The starting design is a helical minibinder of 82 residues, and its target is a DUF86 domain-containing protein from the DPANN group.

Target: MENRVGDKTKEIDSYLEELESFLPESLEAYKKQLDKKAACERYFEKIVEAVVDLAFLIIKKKKLKSPDNDKHAFEILENSNLLSHELSERLQDAKSMRNIIAHEYGEIDDEKVFHAVTEELIPDTKKFLGVVG

Starting design: SPYPRLEEAAAILRGMDKSERLRLMRRVIYVLEKRGEAELVEVGKELFHALKRPGADPLAVFREMRAEIPPELGALVVEEAQ

Predicted starting complex, target first:
């Protein structure tokens, strides 16, 4: 039996576990560990891409309107009462941050990336998995 | 108990999943770093890594480390959890 939503959820869980395994204990440690910065930026991208994929899979499974773009996918889930407005907005913000990271690799403020990972991406992604699972 | 702040901190952490415990401990370490509390920062890092271990129980971690964790650190954990 194929479960595309369940498989994508497991993939995202794996990325979160891997990210948590190497995340440093503090911003000061993060600033000093060049390999951890590169890994965090890469995992930010991987997780956001997988979350968008999951949103599209749910939209298709529930036969909702096809999104025009990645952020619109979250709005569709919000309008169908699958996401709160707050979570929808935070996931759209994560997509925006992912785009910035992809275009300004290595020149982004370390504090902004570390905060986005630890205080936003991780908790917001976990919340998303909890409401769609 | 002679360690009421530590017991309270451990109970709060035990009520969180692992991701939230580590998030809270990162905030605690950040505050200590901003205050220039170098010795407390080192204890906070040790506590962070002990809580990160697979299957870690915060009650057991705090009990094992109570001679090393000053009451001020326990109080900060409680404060940052609010």
């Amino acid at each position: 039996m194929e479960n595309r939503v369940g498989d994508k959820t497991k993939e995202i869980d794996s990325y979160l576990e891997e990210l948590e395994s190497f995340l440093p204990e503090s911003l000061e440690a993060y600033k000093k560990q060049l390999d951890k910065k590169a890994a965090c930026e890469r995992y930010f991208e991987k997780i956001v891409e997988a979350v968008v994929d999951l949103a599209f899979l749910i939209i298709k499974k529930k036969k909702l309107k096809s999104p025009d773009n990645d952020k619109h996918a979250f709005e569709i889930l919000e309008n169908s009462n699958l996401l709160s407005h707050e979570l929808s907005e935070r996931l759209q913000d994560a997509k925006s941050m992912r785009n910035i990271i992809a275009h300004e690799y290595g020149e982004i403020d370390d504090e902004k990336v570390f905060h986005a990972v630890t205080e936003e991406l991780i908790p917001d992604t976990k919340k998303f998995l909890g409401v769609v699972g | 108990s002679p360690y009421p702040r530590l017991e309270e901190a451990a109970a709060i952490l035990r009520g969180m999943d692992k991701s939230e415990r580590l998030r809270l401990m990162r905030r605690v370490i950040y505050v200590l770093e901003k205050r220039g509390e170098a010795e407390l920062v080192e204890v906070g890092k040790e506590l962070f890594h002990a809580l990160k271990r697979p299957g870690a129980d915060p009650l057991a971690v705090f009990r094992e480390m109570r001679a090393e964790i000053p009451p001020e650190l326990g109080a900060l954990v409680v404060e940052e959890a609010q």

The binder sits on its second and third helices. From helix 2, R26 forms a salt bridge with target E20, while R23 and R27 pair with target E119. From helix 3, K45 and F48 rest against the target loop at E25, and K52 reaches target S21. Every structure and effect here comes from comparing computed models, with nothing measured. Each step mutates the best binder so far, the parent sequence.

## Positions 20 and 33

What does E20→A/E33→D do in helix 2? Predicted binding is reduced, and the model cannot place the binder reliably. Binder E20 only grazes target P123, whereas E33 hydrogen-bonds to target S26. The shorter aspartate may not reach that partner, though either mutation could be responsible.

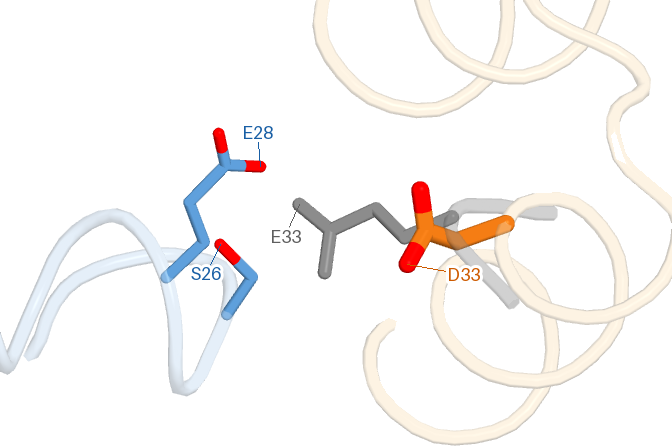
E33→D near target S26 and E28, with the old side chain gray, the new one orange and target residues blue. Here and below, any dashes link polar atoms that lie close in one sampled model; the text goes by what most predictions agree on, which may be fewer bonds.

## Positions 20 and 49

How about E20→W/H49→A, in helices 2 and 3? This variant scores below the parent sequence, with no dependable placement. Binder E20 and H49 merely brush target P123 and E25, respectively, so lost contacts explain little.

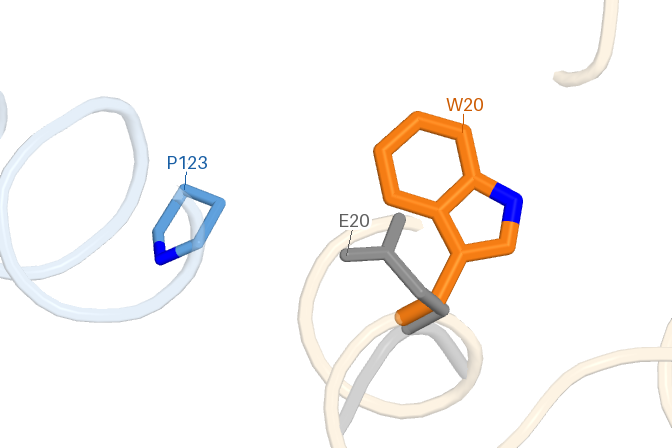
E20→W near target P123, overlaid on the parent pose.

## Positions 50, 64 and 72

Does A50→E/E64→R/E72→D, spread across helices 3 to 5, matter? It is predicted to bind more weakly, and its position becomes uncertain. None of the original residues touches the target consistently, so the contacts offer no explanation.

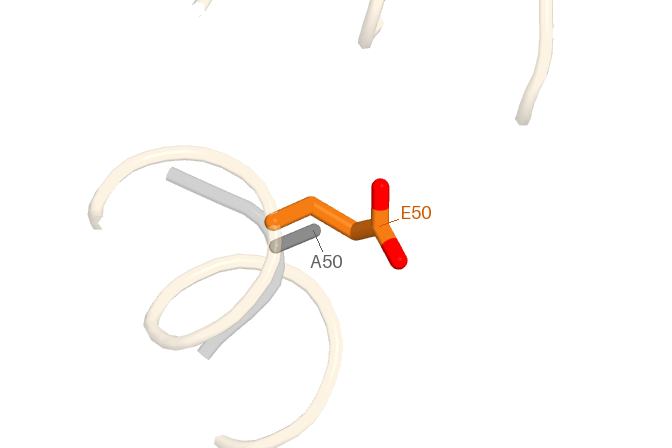
A50→E, with no target residue close enough to draw.

## Positions 45 and 48

What follows from K45→R/F48→M in helix 3? Predicted binding is much weaker, with no convincing complex. Both original residues lie against target E25. Arginine keeps the charge but adds bulk, and methionine replaces a flat ring with a flexible chain; either might spoil the fit.

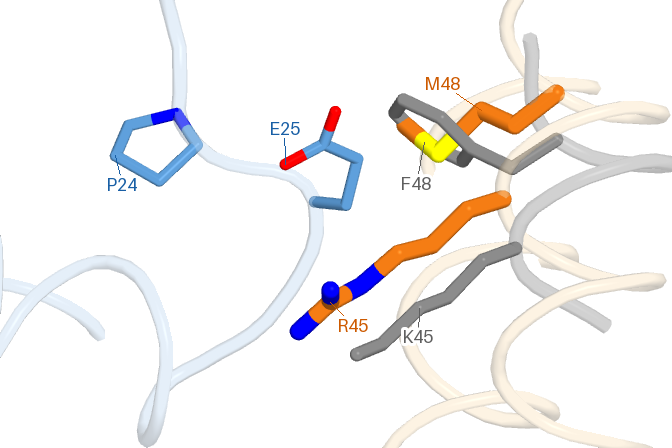
K45→R/F48→M beside target P24 and E25.

## Position 52

And K52→Q alone, in helix 3? Predicted binding is improved. Lysine hydrogen-bonds to the backbone of target S21; glutamine keeps that bond and adds the backbone of target E20 and L23. Its amide can both donate and accept hydrogen bonds, which probably suits the exposed backbone where the target helix ends.

Binder F48 also gains contact with target P24, although the R27 salt bridge, the E33 hydrogen bond and R26's contact with target L23 are lost. Q52 is carried forward.

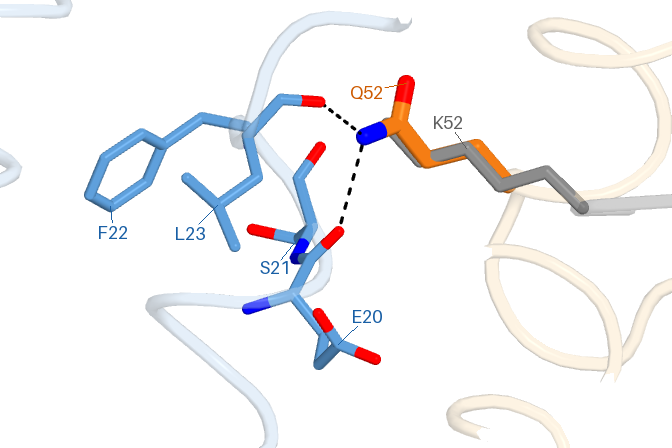
K52→Q with target E20, S21, F22 and L23.

## Positions 22 and 23

Where does L22→Y/R23→V, in helix 2, leave us? The variant scores far below the parent sequence and has no trustworthy pose. Binder L22 scarcely meets target E20, but R23 forms a salt bridge with target E119. Valine cannot supply that, and the larger tyrosine may add crowding.

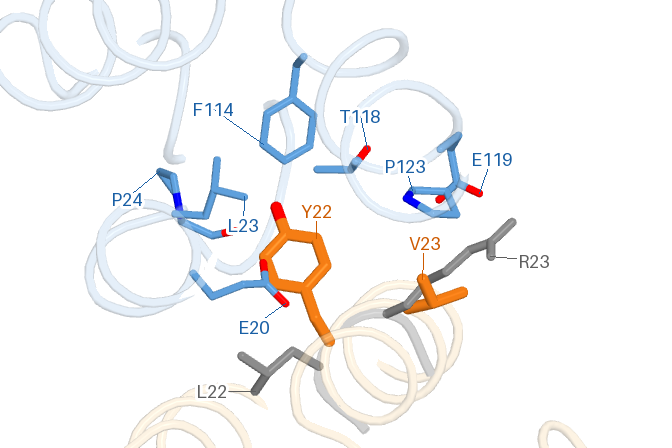
L22→Y/R23→V near target E20, E119 and P123, overlaid on the parent pose.

## Positions 23 and 33

What would you expect of R23→A/E33→Q, also in helix 2? By the model, it is far less likely to bind, and its placement is unresolved. Glutamine removes a negative charge near target E28, which looks helpful, but alanine gives up the salt bridge to target E119. The two effects cannot be separated.

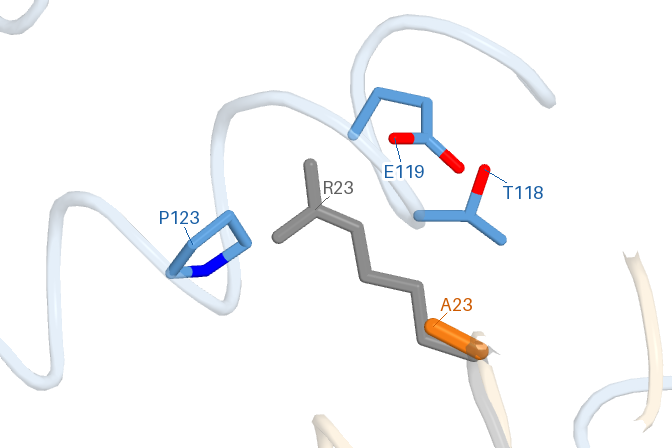
R23→A near target T118, E119 and P123, overlaid on the parent pose.

## Positions 45 and 52

How does K45→G/Q52→E fare in helix 3? Predicted binding is sharply reduced, leaving no clear pose. Glutamate resembles Q52 in shape but cannot donate hydrogen bonds to the target's backbone carbonyls. Glycine removes the side chain resting on target E25 and may also loosen the helix.

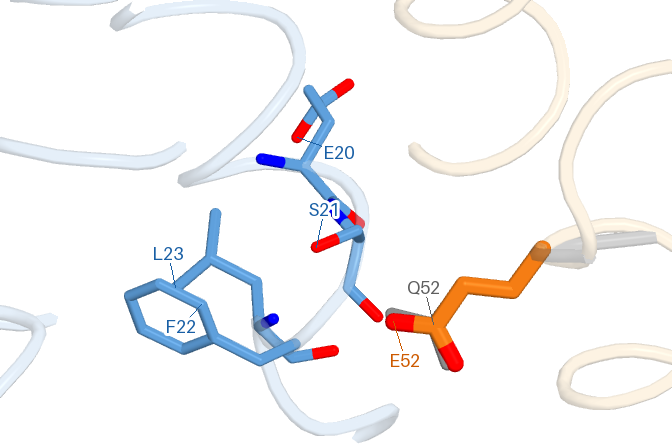
Q52→E beside target E20 through L23, overlaid on the parent pose.

## Positions 19 and 33

What about S19→F/E33→N in helix 2? The pair is predicted to bind much more weakly, with no settled arrangement. Binder S19 sits by target E20 and K126, where a phenyl ring may be too large. The loss of E33, near target E28, could matter just as much.

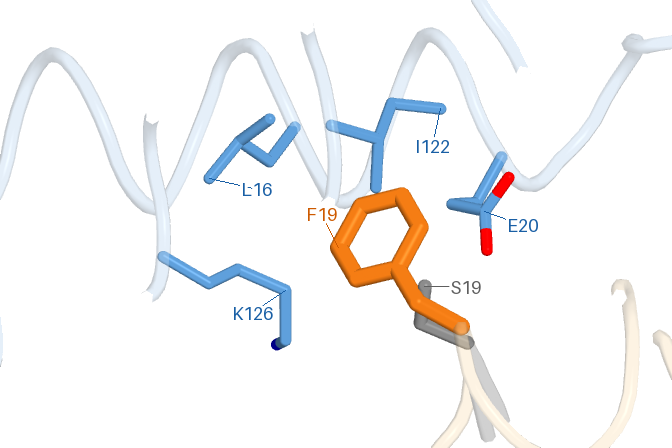
S19→F near target L16, E20, I122 and K126, overlaid on the parent pose.

## Positions 5 and 48

What comes of R5→S/F48→Y, in helices 1 and 3? This variant scores above the parent sequence. Tyrosine keeps the ring against target P24 and E25 and adds hydrogen bonds to the backbone of target L23 and P24, while binder R26 loses its bond to that proline. Position 5 makes no lasting contact before or after, so the new hydroxyl is the likelier cause, though it is not tested alone. Both mutations are kept.

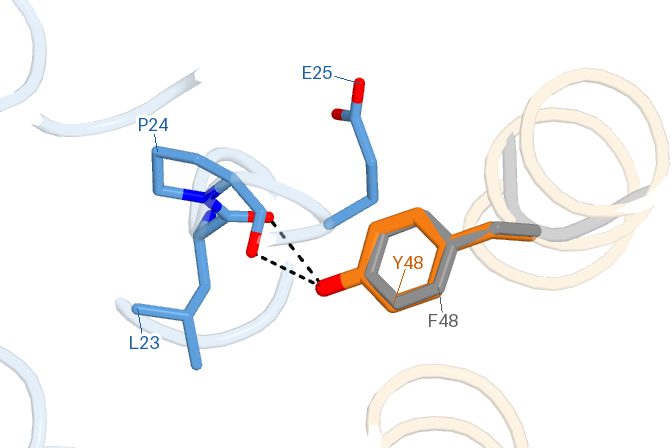
F48→Y with target L23, P24 and E25.

## Position 19

What does S19→V do by itself in helix 2? Predicted binding is weaker. Serine rests against target K126, but the valine turns up against target F56 and S66, because the binder adopts a different pose. This says little about how valine fits the original site.

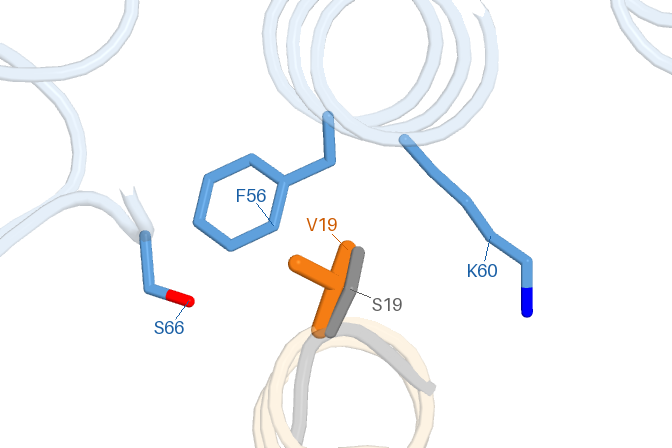
S19→V near target F56, K60 and S66, with the old binder overlaid on the new pose.

## Position 33

How does the model judge E33→S in helix 2? Predicted binding is greatly reduced, and the pose becomes unreliable. Binder E33 lies near the like-charged target E28, so relieving repulsion might seem useful. The parent's contacts do not explain the result, but it suggests that the earlier mutations at 33 may have carried their own cost.

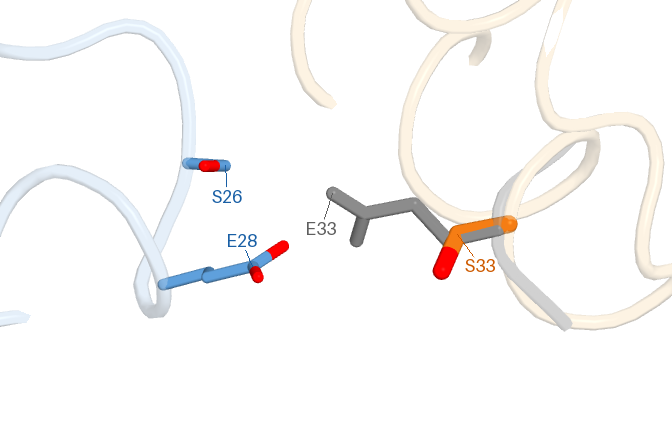
E33→S near target S26 and E28, overlaid on the parent pose.

## Positions 18, 45 and 52

What happens with K18→E/K45→N/Q52→I, across helices 2 and 3? It scores well below the parent sequence, without a credible complex. Isoleucine's side chain cannot make Q52's hydrogen bonds, a plausible cause. The variant also puts an acid at 18, near target E20, and changes the residue lying on target E25.

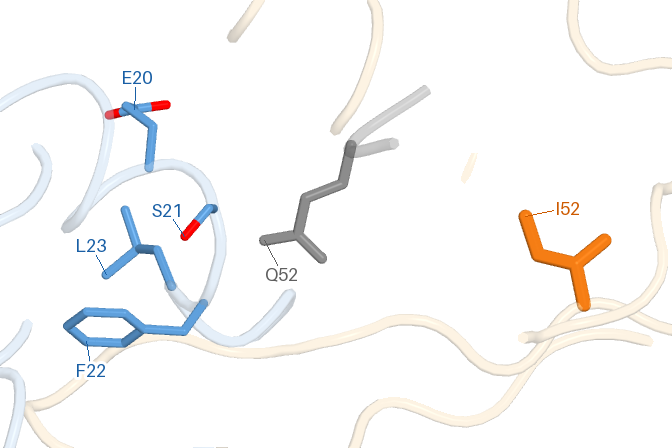
Q52→I beside target E20 through L23, overlaid on the parent pose.

## Positions 19, 42 and 45

And S19→V/E42→Q/K45→A, in the same helices? This combination is predicted to bind more tightly. Valine keeps serine's contact with target K126 and extends it to target L16 and E20. Alanine still touches target E25, while position 42 has no regular contact in either form. Binder L22 settles against target E20, and R26 regains its salt bridge there and its contact with target L23, though Y48 loses its bond to target P24.

Since S19→V alone scores below the same parent, the gain appears to need E42→Q, K45→A or both. All three are carried forward.

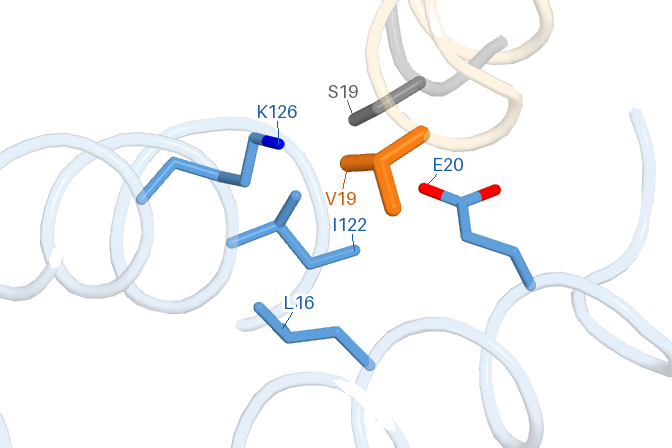
S19→V with target L16, E20, I122 and K126.

## Positions 18, 22 and 26

What is the effect of K18→R/L22→F/R26→Q in helix 2? The model finds binding far less likely and the placement doubtful. Binder R26 pairs with target E20 and lies along target L23, E25 and T118; glutamine is shorter and uncharged. Phenylalanine may also crowd target E20, while K18 has only fleeting contacts to lose.

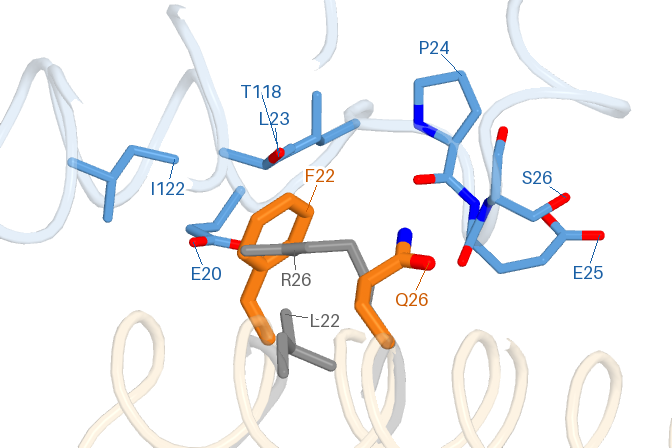
R26→Q/L22→F near target E20, L23, E25 and T118, overlaid on the parent pose.

## Position 23

What does R23→V do on its own in helix 2? Predicted binding is far weaker. Arginine lies against target P123, whereas valine meets target D53 in a different pose. R23 no longer bridges to target E119 in this parent, so its reach may matter as well as its charge. That fits both earlier variants that shorten it.

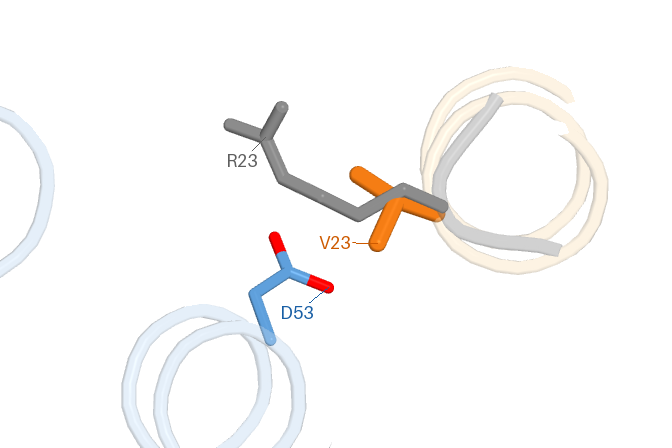
R23→V near target D53, with the old binder overlaid on the new pose.

## Positions 18, 20 and 22

How does K18→A/E20→K/L22→I, all in helix 2, compare? It scores far below the parent sequence, and no pose is well supported. Isoleucine branches closer to the backbone and may not reproduce leucine's fit against target E20. Binder K18 and E20 make only glancing contacts, though lysine at 20 could repel target K126.

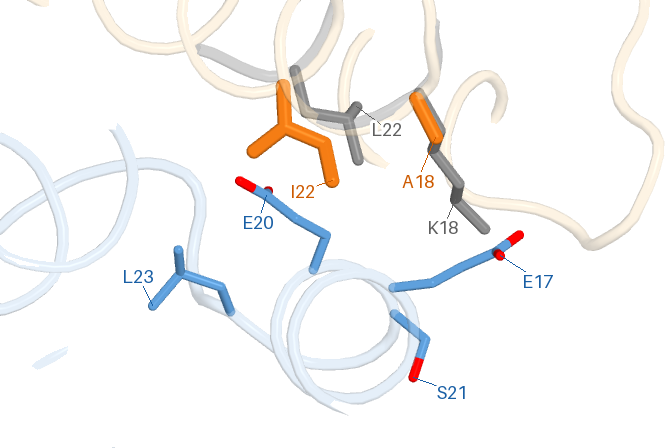
L22→I/K18→A near target E17, E20, S21 and L23, overlaid on the parent pose.

## Positions 19 and 26

What if helix 2 carries V19→R/R26→M? Predicted binding is strongly reduced, with the docking left uncertain. Methionine is long but cannot form R26's salt bridge with target E20. Arginine at 19 brings bulk and positive charge beside target L16 and K126, so either mutation could be costly.

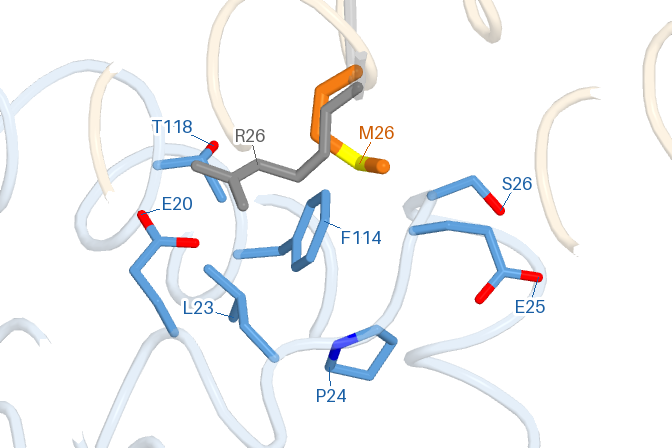
R26→M near target E20, L23, E25 and T118, overlaid on the parent pose.

## Positions 19, 22 and 52

What do we get from V19→I/L22→I/Q52→L, in helices 2 and 3? It is predicted to bind far more weakly and finds no secure position. Leucine forfeits Q52's hydrogen bonds to the backbone of target E20 and L23. The isoleucines look conservative, but both reshape contacts with target E20 and may share the blame.

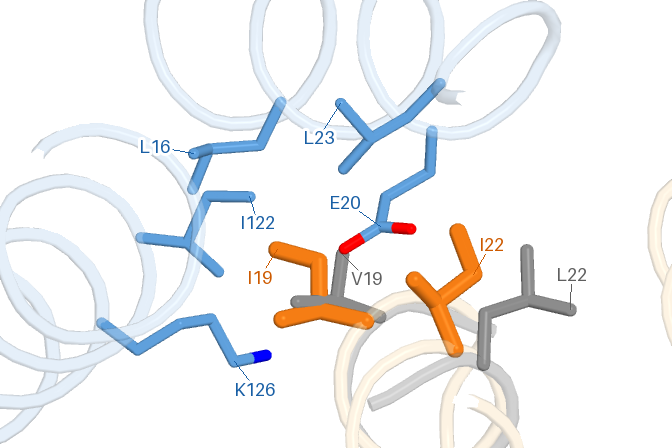
V19→I/L22→I near target L16, E20 and K126, overlaid on the parent pose.

## What the target asks for

The best design carries R5→S/S19→V/E42→Q/K45→A/F48→Y/K52→Q. Its predicted binding is far stronger than that of the starting design, and the model is confident of its interface.

Final design: SPYPSLEEAAAILRGMDKVERLRLMRRVIYVLEKRGEAELVQVGAELYHALQRPGADPLAVFREMRAEIPPELGALVVEEAQ

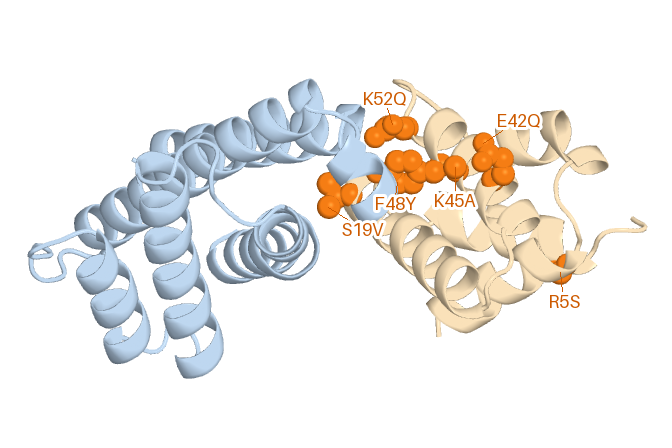
The final complex, with the target pale blue, the binder pale orange and the mutated side chains as orange spheres.

The predictions favor a binder that hydrogen-bonds to the target's exposed backbone from E20 to L23. Glutamine at binder position 52 has the clearest support, joined by tyrosine at 48, whose ring covers target P24 and E25. Binder I29, A45 and H49 also gather around target E25, the histidine through a hydrogen bond.

Along helix 2, they favor arginine at 26 to pair with target E20, arginine at 23 to reach target P123, and leucine at 22. Valine at 19 fits against target L16, but is favored only alongside Q42 and A45. Binder D17 pairs with target K126, and E33 is worth keeping despite the nearby acid; in the final model it hydrogen-bonds to target S26.

The clearest things to avoid are valine at 23 and serine at 33, each of which greatly weakens predicted binding alone. Removing the charge at 26, putting an acidic or hydrophobic residue at 52, and adding bulk at 19 or 22 also look unfavorable, though that evidence comes only from combined mutations.